# Antibody Fv mutants against a DUF2795 domain-containing protein from Massilia

Target, the Massilia DUF2795 domain-containing protein: MAHANPFQIQKFLKGVDYPANKAALIANARKLGADENVCASLDALPDEEFQTPAEVSQAFKGPDDD

Starting Fv, numbered sequentially along each chain: VH: QVQLVQSGAEVKKPGASVKVSCKASGYTSTDYYMHWVRQAPGQGLEWMGYILTNNGETKYNEKFRGKATMTSDTSASTAYMELSSLRSDDTAVYYCARNDLDDPYAQYWGQGTTVTVSS VL: DIVMTQSPSTLSASVGDRVTITCKASQDVRDLLAWYQQKPGKAPKLLISDADTLESGVPSRFSGSGSGTEFTLTISSLQPDDFATYFCQQINNPPLTFGQGTKLEIK

The predicted pose of the binder on its target:
Amino acid sequence: MAHANPFQIQKFLKGVDYPANKAALIANARKLGADENVCASLDALPDEEFQTPAEVSQAFKGPDDD
Amino acid sequence: QVQLVQSGAEVKKPGASVKVSCKASGYTSTDYYMHWVRQAPGQGLEWMGYILTNNGETKYNEKFRGKATMTSDTSASTAYMELSSLRSDDTAVYYCARNDLDDPYAQYWGQGTTVTVSS
Amino acid sequence: DIVMTQSPSTLSASVGDRVTITCKASQDVRDLLAWYQQKPGKAPKLLISDADTLESGVPSRFSGSGSGTEFTLTISSLQPDDFATYFCQQINNPPLTFGQGTKLEIK
Repeated sequence: MAHANPFQIQKFLKGVDYPANKAALIANARKLGADENVCASLDALPDEEFQTPAEVSQAFKGPDDD
Repeated sequence: QVQLVQSGAEVKKPGASVKVSCKASGYTSTDYYMHWVRQAPGQGLEWMGYILTNNGETKYNEKFRGKATMTSDTSASTAYMELSSLRSDDTAVYYCARNDLDDPYAQYWGQGTTVTVSS
Repeated sequence: DIVMTQSPSTLSASVGDRVTITCKASQDVRDLLAWYQQKPGKAPKLLISDADTLESGVPSRFSGSGSGTEFTLTISSLQPDDFATYFCQQINNPPLTFGQGTKLEIK
């Protein structure tokens, strides 16, 4: 299973209205045609309300840098 | 108006180091990916890596791991790339390029910095 | 690493011609593919993102198509300003590799 990288995530979060929770991010990604690997990566995010794209980017920090 | 302005051309001898800067201006956000791209004379573009300026996270093309070191100074709105142990085949133009966190494509490019390594 | 192979390496064409440049990826890159134009002595300029989306200010004679492993850039009616080298880049998976470039010469 290929994991999503930050550029894949950014592509599928275009047009999100912030603030947004994880479910809203996943809904936006599916609307844009994201596959299950992208959606699984989003589902691994913390259950919180993200105020900005920067907060989503921070949540992806560190777990896999390749 | 968004701009990336790079430091000036450098002439170095083999074995030296060089640090290229890329200053961002006209932005409201300090959170972005800064990429570095190499173009040797008469050749194509090579992606060297990125630095994410909000946390300092880097990703290197393995070809340049150990050769290039990417850093950023958020207070100065400036990203840096240092090349170590220069050799003549490091002669190239080095570009910085920026993608913002809401668009994964590098819309903004610096003017390029020519580094010449000669005996 | 995902190898991006462009063809042709050099293309000679006349003003008004339709030209097509291809880019082939060694692995599936979805539609995470950009096209750039570069003129001598200048930085690359992003023309197309997501394989087929024209960037703001890019003339409508440019178009892109493809997904997966095969992509094309088309100029429907070549203009003198289009003399340049064109690069594809995949951003699906680091390293974010470029194609080797296609030099478009006006004849």

All structures and effects were predicted by computation, and none was measured in the laboratory.

## The CDR3 loops and CDR-L1

Heavy-chain p.Asp102Glu, in CDR-H3, left computed binding essentially unchanged. Asp102 had only grazed target Lys14, whereas the longer glutamate lay against target Pro53. The neighboring heavy-chain Asp103 lost its salt bridge to target Lys14, so gain and loss may have canceled. The starting design remained the parent.

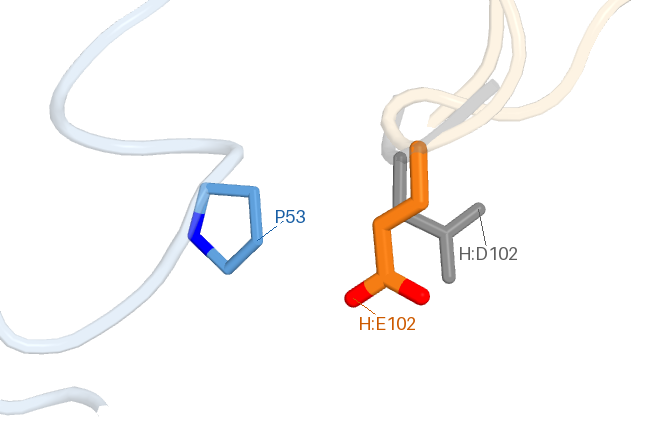
Heavy-chain p.Asp102Glu beside target Pro53, with the old side chain in gray, the new one in orange and the target in blue. These views use one predicted model apiece and draw its polar contacts as dashes; the description keeps to bonds found in a majority of the models.

Light-chain p.Ile91Asp, in CDR-L3, was computed to be unfavorable. Ile91 had made only marginal contact with target Asn5 and Phe7, and the mutant could not be placed reliably on the target. A carboxylate is costly to shield from water and may have been ill suited to a site near an aromatic ring. Ile91 was retained.

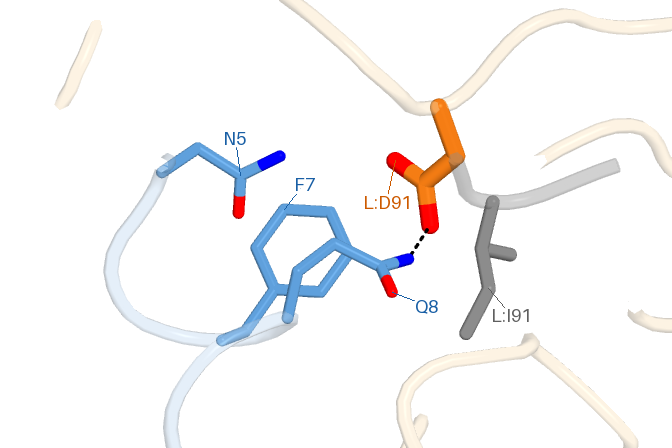
Light-chain p.Ile91Asp with target Asn5, Phe7 and Gln8.

Computed binding held steady with light-chain p.Leu96Ile, also in CDR-L3. Both side chains rested against target Phe7, suggesting that this contact tolerated different branching as long as size and hydrophobicity were preserved. The mutation was not carried forward.

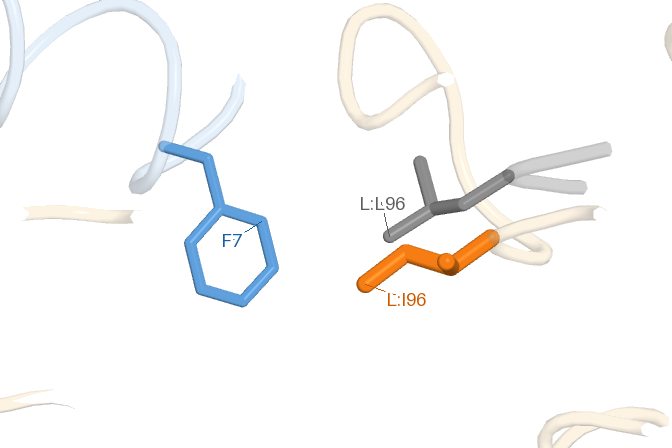
Light-chain p.Leu96Ile next to target Phe7.

In CDR-L1, light-chain p.Arg30Ser was computed to be neutral. Arg30 had formed a salt bridge with target Asp35, while the short serine made no persistent target contact. The bridge from heavy-chain Asp103 to target Lys14 also disappeared. These ion pairs apparently contributed little net benefit in the parent, which was kept.

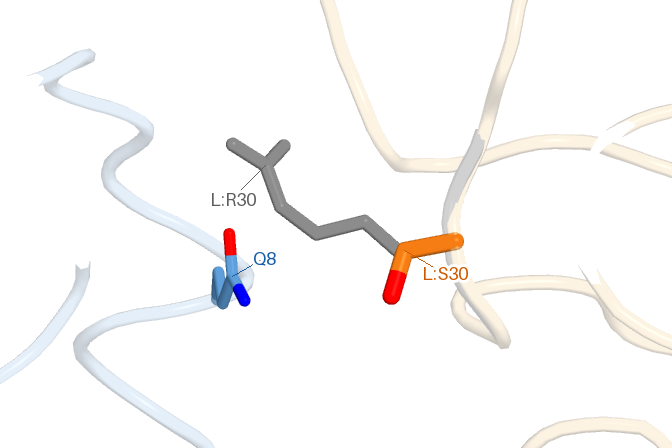
Light-chain p.Arg30Ser near target Gln8, with the parent superimposed on the mutant's pose.

Light-chain p.Ile91Tyr sent computed binding down. The parent's isoleucine had just brushed target Asn5 and Phe7, and no dependable arrangement of the complex emerged with tyrosine. Since a small charged residue and a large aromatic one both fared worse, this CDR-L3 position may need a compact aliphatic side chain, perhaps to support the loop. The parent stayed the same.

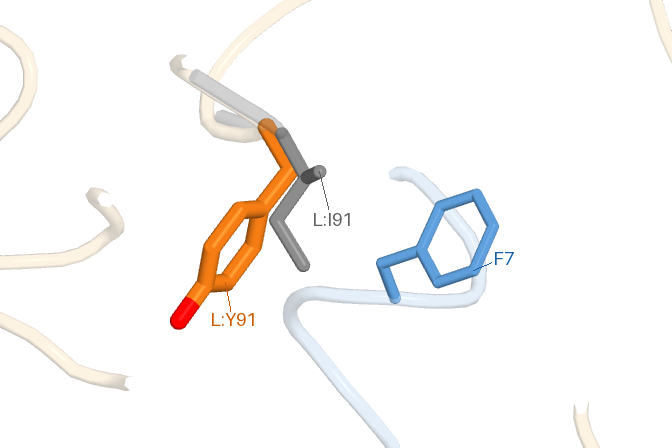
Light-chain p.Ile91Tyr beside target Phe7.

## Around target Gln10, Lys11, Lys14 and Asp35

Heavy-chain p.Tyr33Arg, in CDR-H1, made no appreciable difference to computed binding. Tyr33 had covered target Pro6, Phe7 and Gln10. Arginine stayed against Phe7 and hydrogen-bonded to Gln10, which also gained a backbone hydrogen bond with heavy-chain Leu101 but lost its bond to heavy-chain Asn99. In the light chain, Arg30 lost its salt bridge to target Asp35, and Asn92 its backbone hydrogen bond to target Gln8. The exchange appeared roughly even, and Tyr33 was kept.

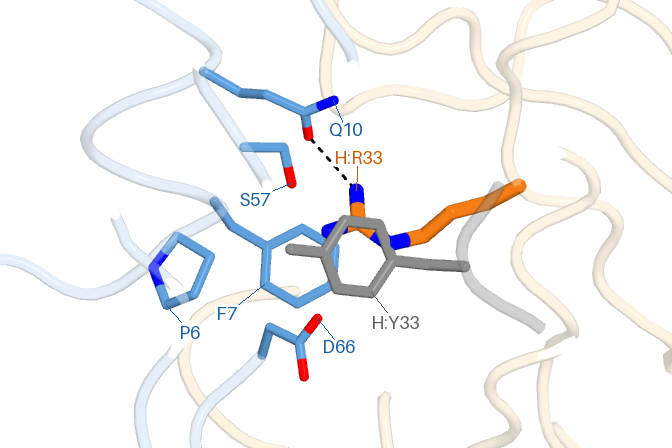
Heavy-chain p.Tyr33Arg among target Pro6, Phe7, Gln10, Ser57 and Asp66.

Computed binding fell with light-chain p.Asp50Glu, in CDR-L2. Asp50 had formed salt bridges with target Lys11 and Lys14, but the mutant's position on the target was uncertain. Because the charge was conserved, the likely cause was geometric: an extra methylene group may have displaced the carboxylate from its partners. The mutation was discarded.

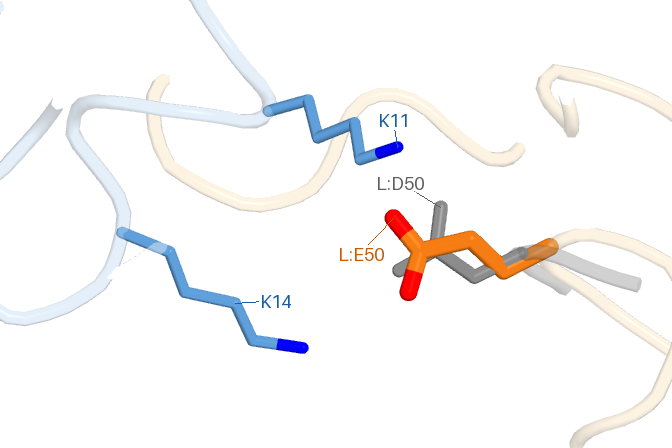
Light-chain p.Asp50Glu with target Lys11 and Lys14.

Computed binding rose with light-chain p.Arg30Lys, in CDR-L1. Lysine preserved the positive charge near target Asp35, yet in this model it made only glancing contact where arginine had formed a salt bridge. The contacts therefore did not explain the gain. This mutant became the parent.

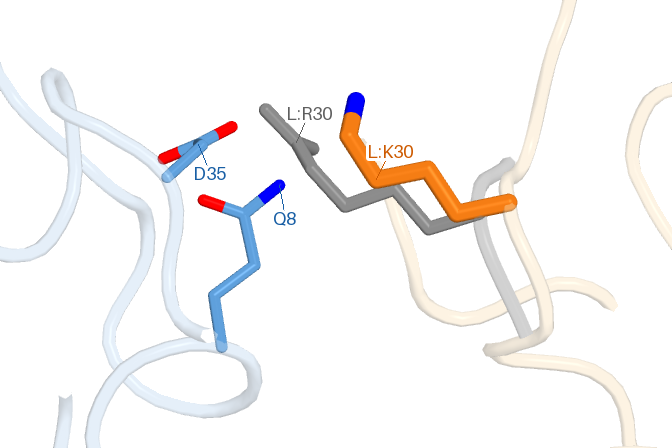
Light-chain p.Arg30Lys with target Gln8 and Asp35.

## The surroundings of target Phe7 and Lys11

Heavy-chain p.Tyr50Met, in CDR-H2, was computed to be unfavorable. Methionine touched target Phe7 as tyrosine had, but heavy-chain Tyr33 lost its packing against target Pro6 and Phe7, and light-chain Asn92 lost its backbone hydrogen bond to target Gln8. The rigid ring of Tyr50 may have organized the surrounding contacts in a way that a flexible chain could not. Tyr50 was retained.

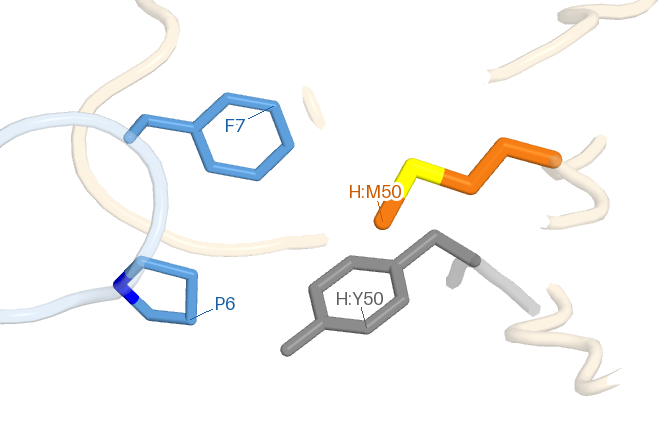
Heavy-chain p.Tyr50Met beside target Pro6 and Phe7.

With light-chain p.Leu96Trp, computed binding went down. Leu96 had sat against target Phe7, whereas the mutant gave no trustworthy model of the complex. Given that isoleucine had been tolerated here, the indole was probably too large for the space between CDR-L3 and the target's ring. The parent was unchanged.

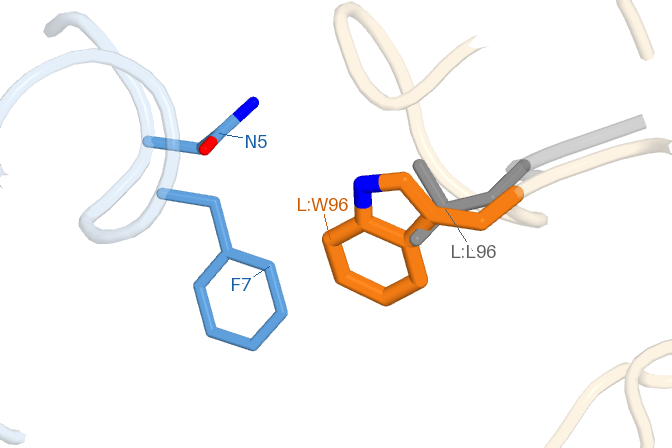
Light-chain p.Leu96Trp near target Asn5 and Phe7.

Light-chain p.Asp50Glu, now made in the parent carrying light-chain Lys30, was again computed to be unfavorable. In this parent Asp50 was paired with target Lys11, and glutamate once more left the complex poorly defined. The repeat supported the inference that side-chain length mattered here even with the charge intact. Asp50 stayed.

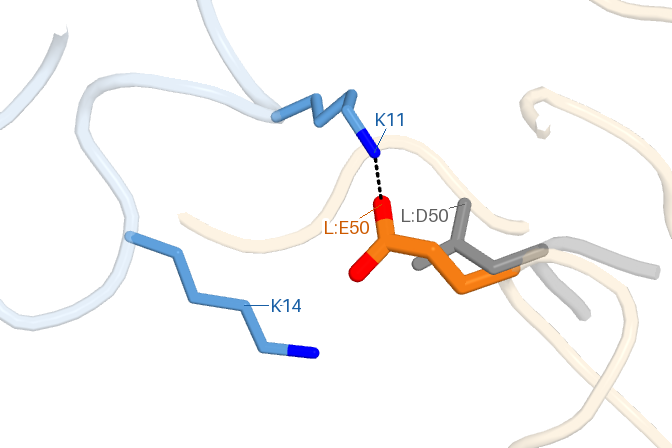
Light-chain p.Asp50Glu alongside target Lys11 and Lys14.

Heavy-chain p.Tyr50Trp lowered computed binding. Tryptophan kept the contact with target Phe7 and extended to Pro6, but heavy-chain Tyr33 lost its own contact with that proline. In the light chain, Asp50 gained packing against target Lys11 while Leu32 lost it, and Asn92 lost its backbone hydrogen bond to target Gln8. Both replacements of Tyr50 thus disturbed other contacts, suggesting that tyrosine's particular shape suited the site. The mutation was not adopted.

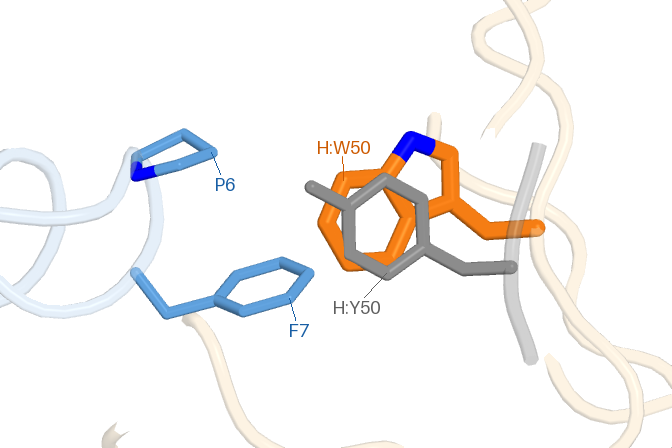
Heavy-chain p.Tyr50Trp beside target Pro6 and Phe7.

## CDR-H2 and target residues 54 to 62

Heavy-chain p.Glu57Asp left computed binding about where it was. Glu57 had scarcely reached target Gly62, whereas aspartate lay against target Lys61 and formed a salt bridge with it. Ion pairs at the edge of an interface compete with water and often add little, which may have been the case here. Glu57 was kept.

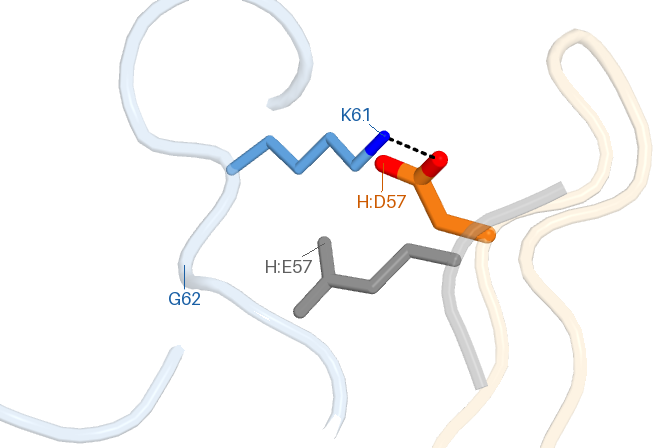
Heavy-chain p.Glu57Asp with target Lys61 and Gly62.

Heavy-chain p.Asn54Leu was computed to be favorable. Asparagine had only skimmed target Ala54, Ser57 and Gln58, while leucine settled against this helical patch, although heavy-chain Asp31 lost its packing against target Ala54. A nonpolar side chain plausibly made a better partner for the alanine methyl group and the aliphatic parts of its neighbors than an amide did. This mutant became the parent, with light-chain Lys30 still in place.

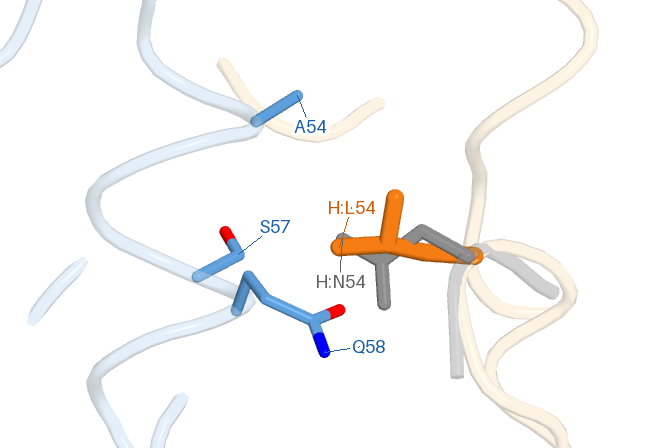
Heavy-chain p.Asn54Leu with target Ala54, Ser57 and Gln58.

## The CDR1 and CDR3 loops of both chains

Light-chain p.Lys30Ser brought computed binding down. In the current parent, Lys30 formed a salt bridge with target Asp35, and serine had no lasting target contact. Heavy-chain Leu54 also drew away from target Ser57. New packing by heavy-chain Asp31 on target Ala54, heavy-chain Asp103 on target Lys14 and light-chain Asp50 on target Lys11 evidently did not compensate. As serine had earlier matched arginine, the advantage seemed specific to lysine and not simply a matter of charge. Lys30 was retained.

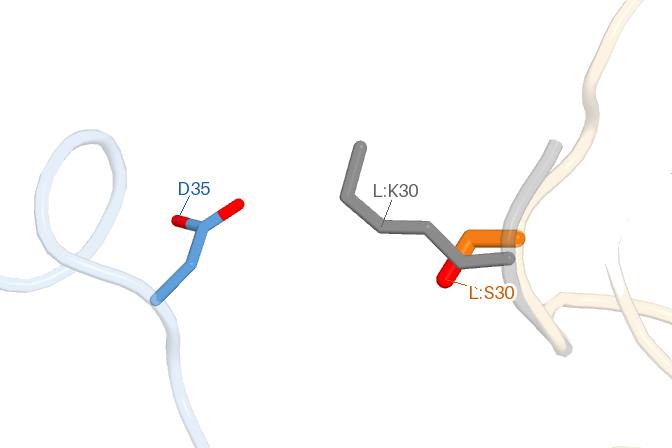
Light-chain p.Lys30Ser near target Asp35.

Computed binding dropped sharply with heavy-chain p.Pro104Asp, in CDR-H3. Pro104 had nestled against target Phe7, Gln10 and Lys11, and the mutant could not be positioned with confidence. Aspartate probably both loosened the loop and put a charge where a nonpolar ring had met the target helix, a cost that the nearby lysine did not offset. The parent was kept.

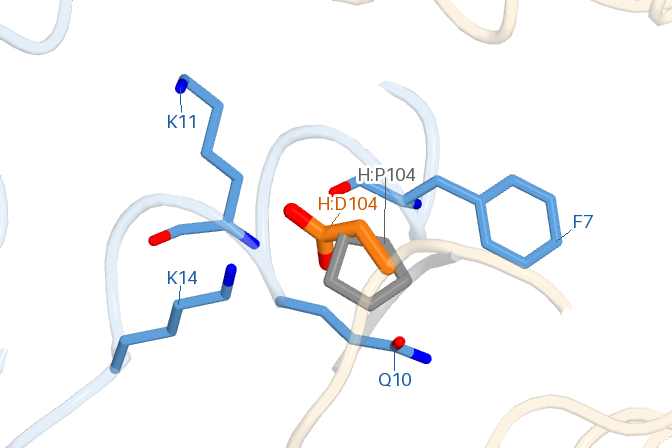
Heavy-chain p.Pro104Asp superimposed on the parent's pose, with target Phe7, Gln10, Lys11 and Lys14.

Heavy-chain p.Asp31Gly, in CDR-H1, and light-chain p.Pro94Leu, in CDR-L3, were made together, and computed binding went up. Heavy-chain Asp31 had lightly touched target Ala54, and glycine made no consistent contact. Light-chain Leu94 preserved proline's contact with target Asn5 and also reached Phe7. In the heavy chain, Tyr50 gained packing against target Pro6, Asn99 gained packing against target Phe7, and Asp100 formed a backbone hydrogen bond with target Gln10. Meanwhile, heavy-chain Leu54 and Leu101 lost their packing against target Ser57 and Pro53, respectively. Fuller enclosure of Phe7 was a plausible explanation, but neither mutation was tested alone, so neither could be credited separately. Both were carried forward.

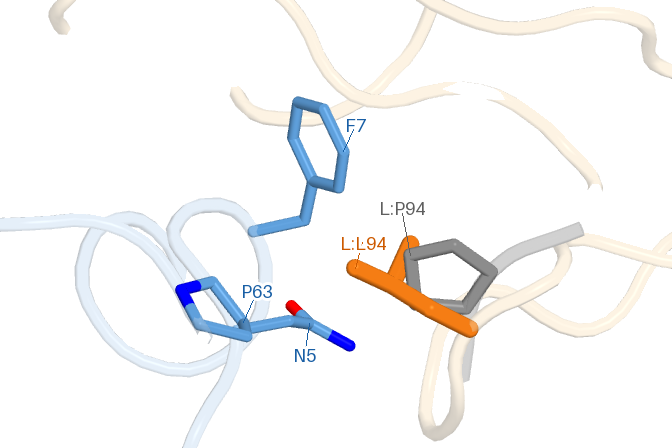
Light-chain p.Pro94Leu with target Asn5, Phe7 and Pro63.

## The interface as a whole

The best design combined heavy-chain p.Asp31Gly and p.Asn54Leu with light-chain p.Arg30Lys and p.Pro94Leu. Its computed binding was far above that of the starting Fv, and its interface was predicted with moderate confidence.

Final Fv: VH: QVQLVQSGAEVKKPGASVKVSCKASGYTSTGYYMHWVRQAPGQGLEWMGYILTLNGETKYNEKFRGKATMTSDTSASTAYMELSSLRSDDTAVYYCARNDLDDPYAQYWGQGTTVTVSS VL: DIVMTQSPSTLSASVGDRVTITCKASQDVKDLLAWYQQKPGKAPKLLISDADTLESGVPSRFSGSGSGTEFTLTISSLQPDDFATYFCQQINNLPLTFGQGTKLEIK

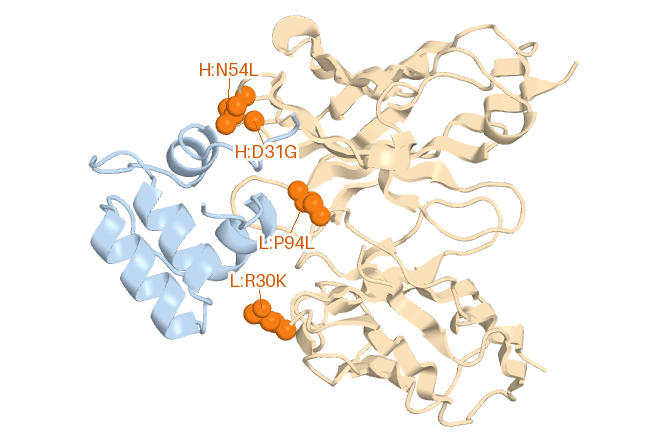
The final complex, with the target in pale blue, the Fv in pale orange and side chains that differ from the start as orange spheres.

The predictions favored a binder that surrounded target Phe7 with closely fitted, mostly aromatic and aliphatic side chains. Heavy-chain Tyr33, His35, Tyr50, Asn99 and Pro104 and light-chain Leu94 and Leu96 lined this site. Hydrogen bonds flanked it: heavy-chain Asn99, Asp100 and Leu101 engaged target Gln10, light-chain Ile91 and Asn92 engaged target Asn5, and Asn92 also reached target Gln8.

Farther out, the predictions favored leucine at heavy-chain position 54 against target Ala54 and Gln58, lysine at light-chain position 30 opposite target Asp35, and a short acidic side chain at light-chain position 50 facing target Lys11 and Lys14. Light-chain Asp31 and Leu32 also met target Lys11, although neither was varied.

The predictions disfavored aspartate at heavy-chain position 104 or light-chain position 91, bulky aromatics at light-chain positions 91 and 96, methionine or tryptophan in place of heavy-chain Tyr50, and glutamate in place of light-chain Asp50. Overall, they favored side chains that fitted without disturbing their neighbors, and an added peripheral salt bridge was not in itself enough to raise computed binding.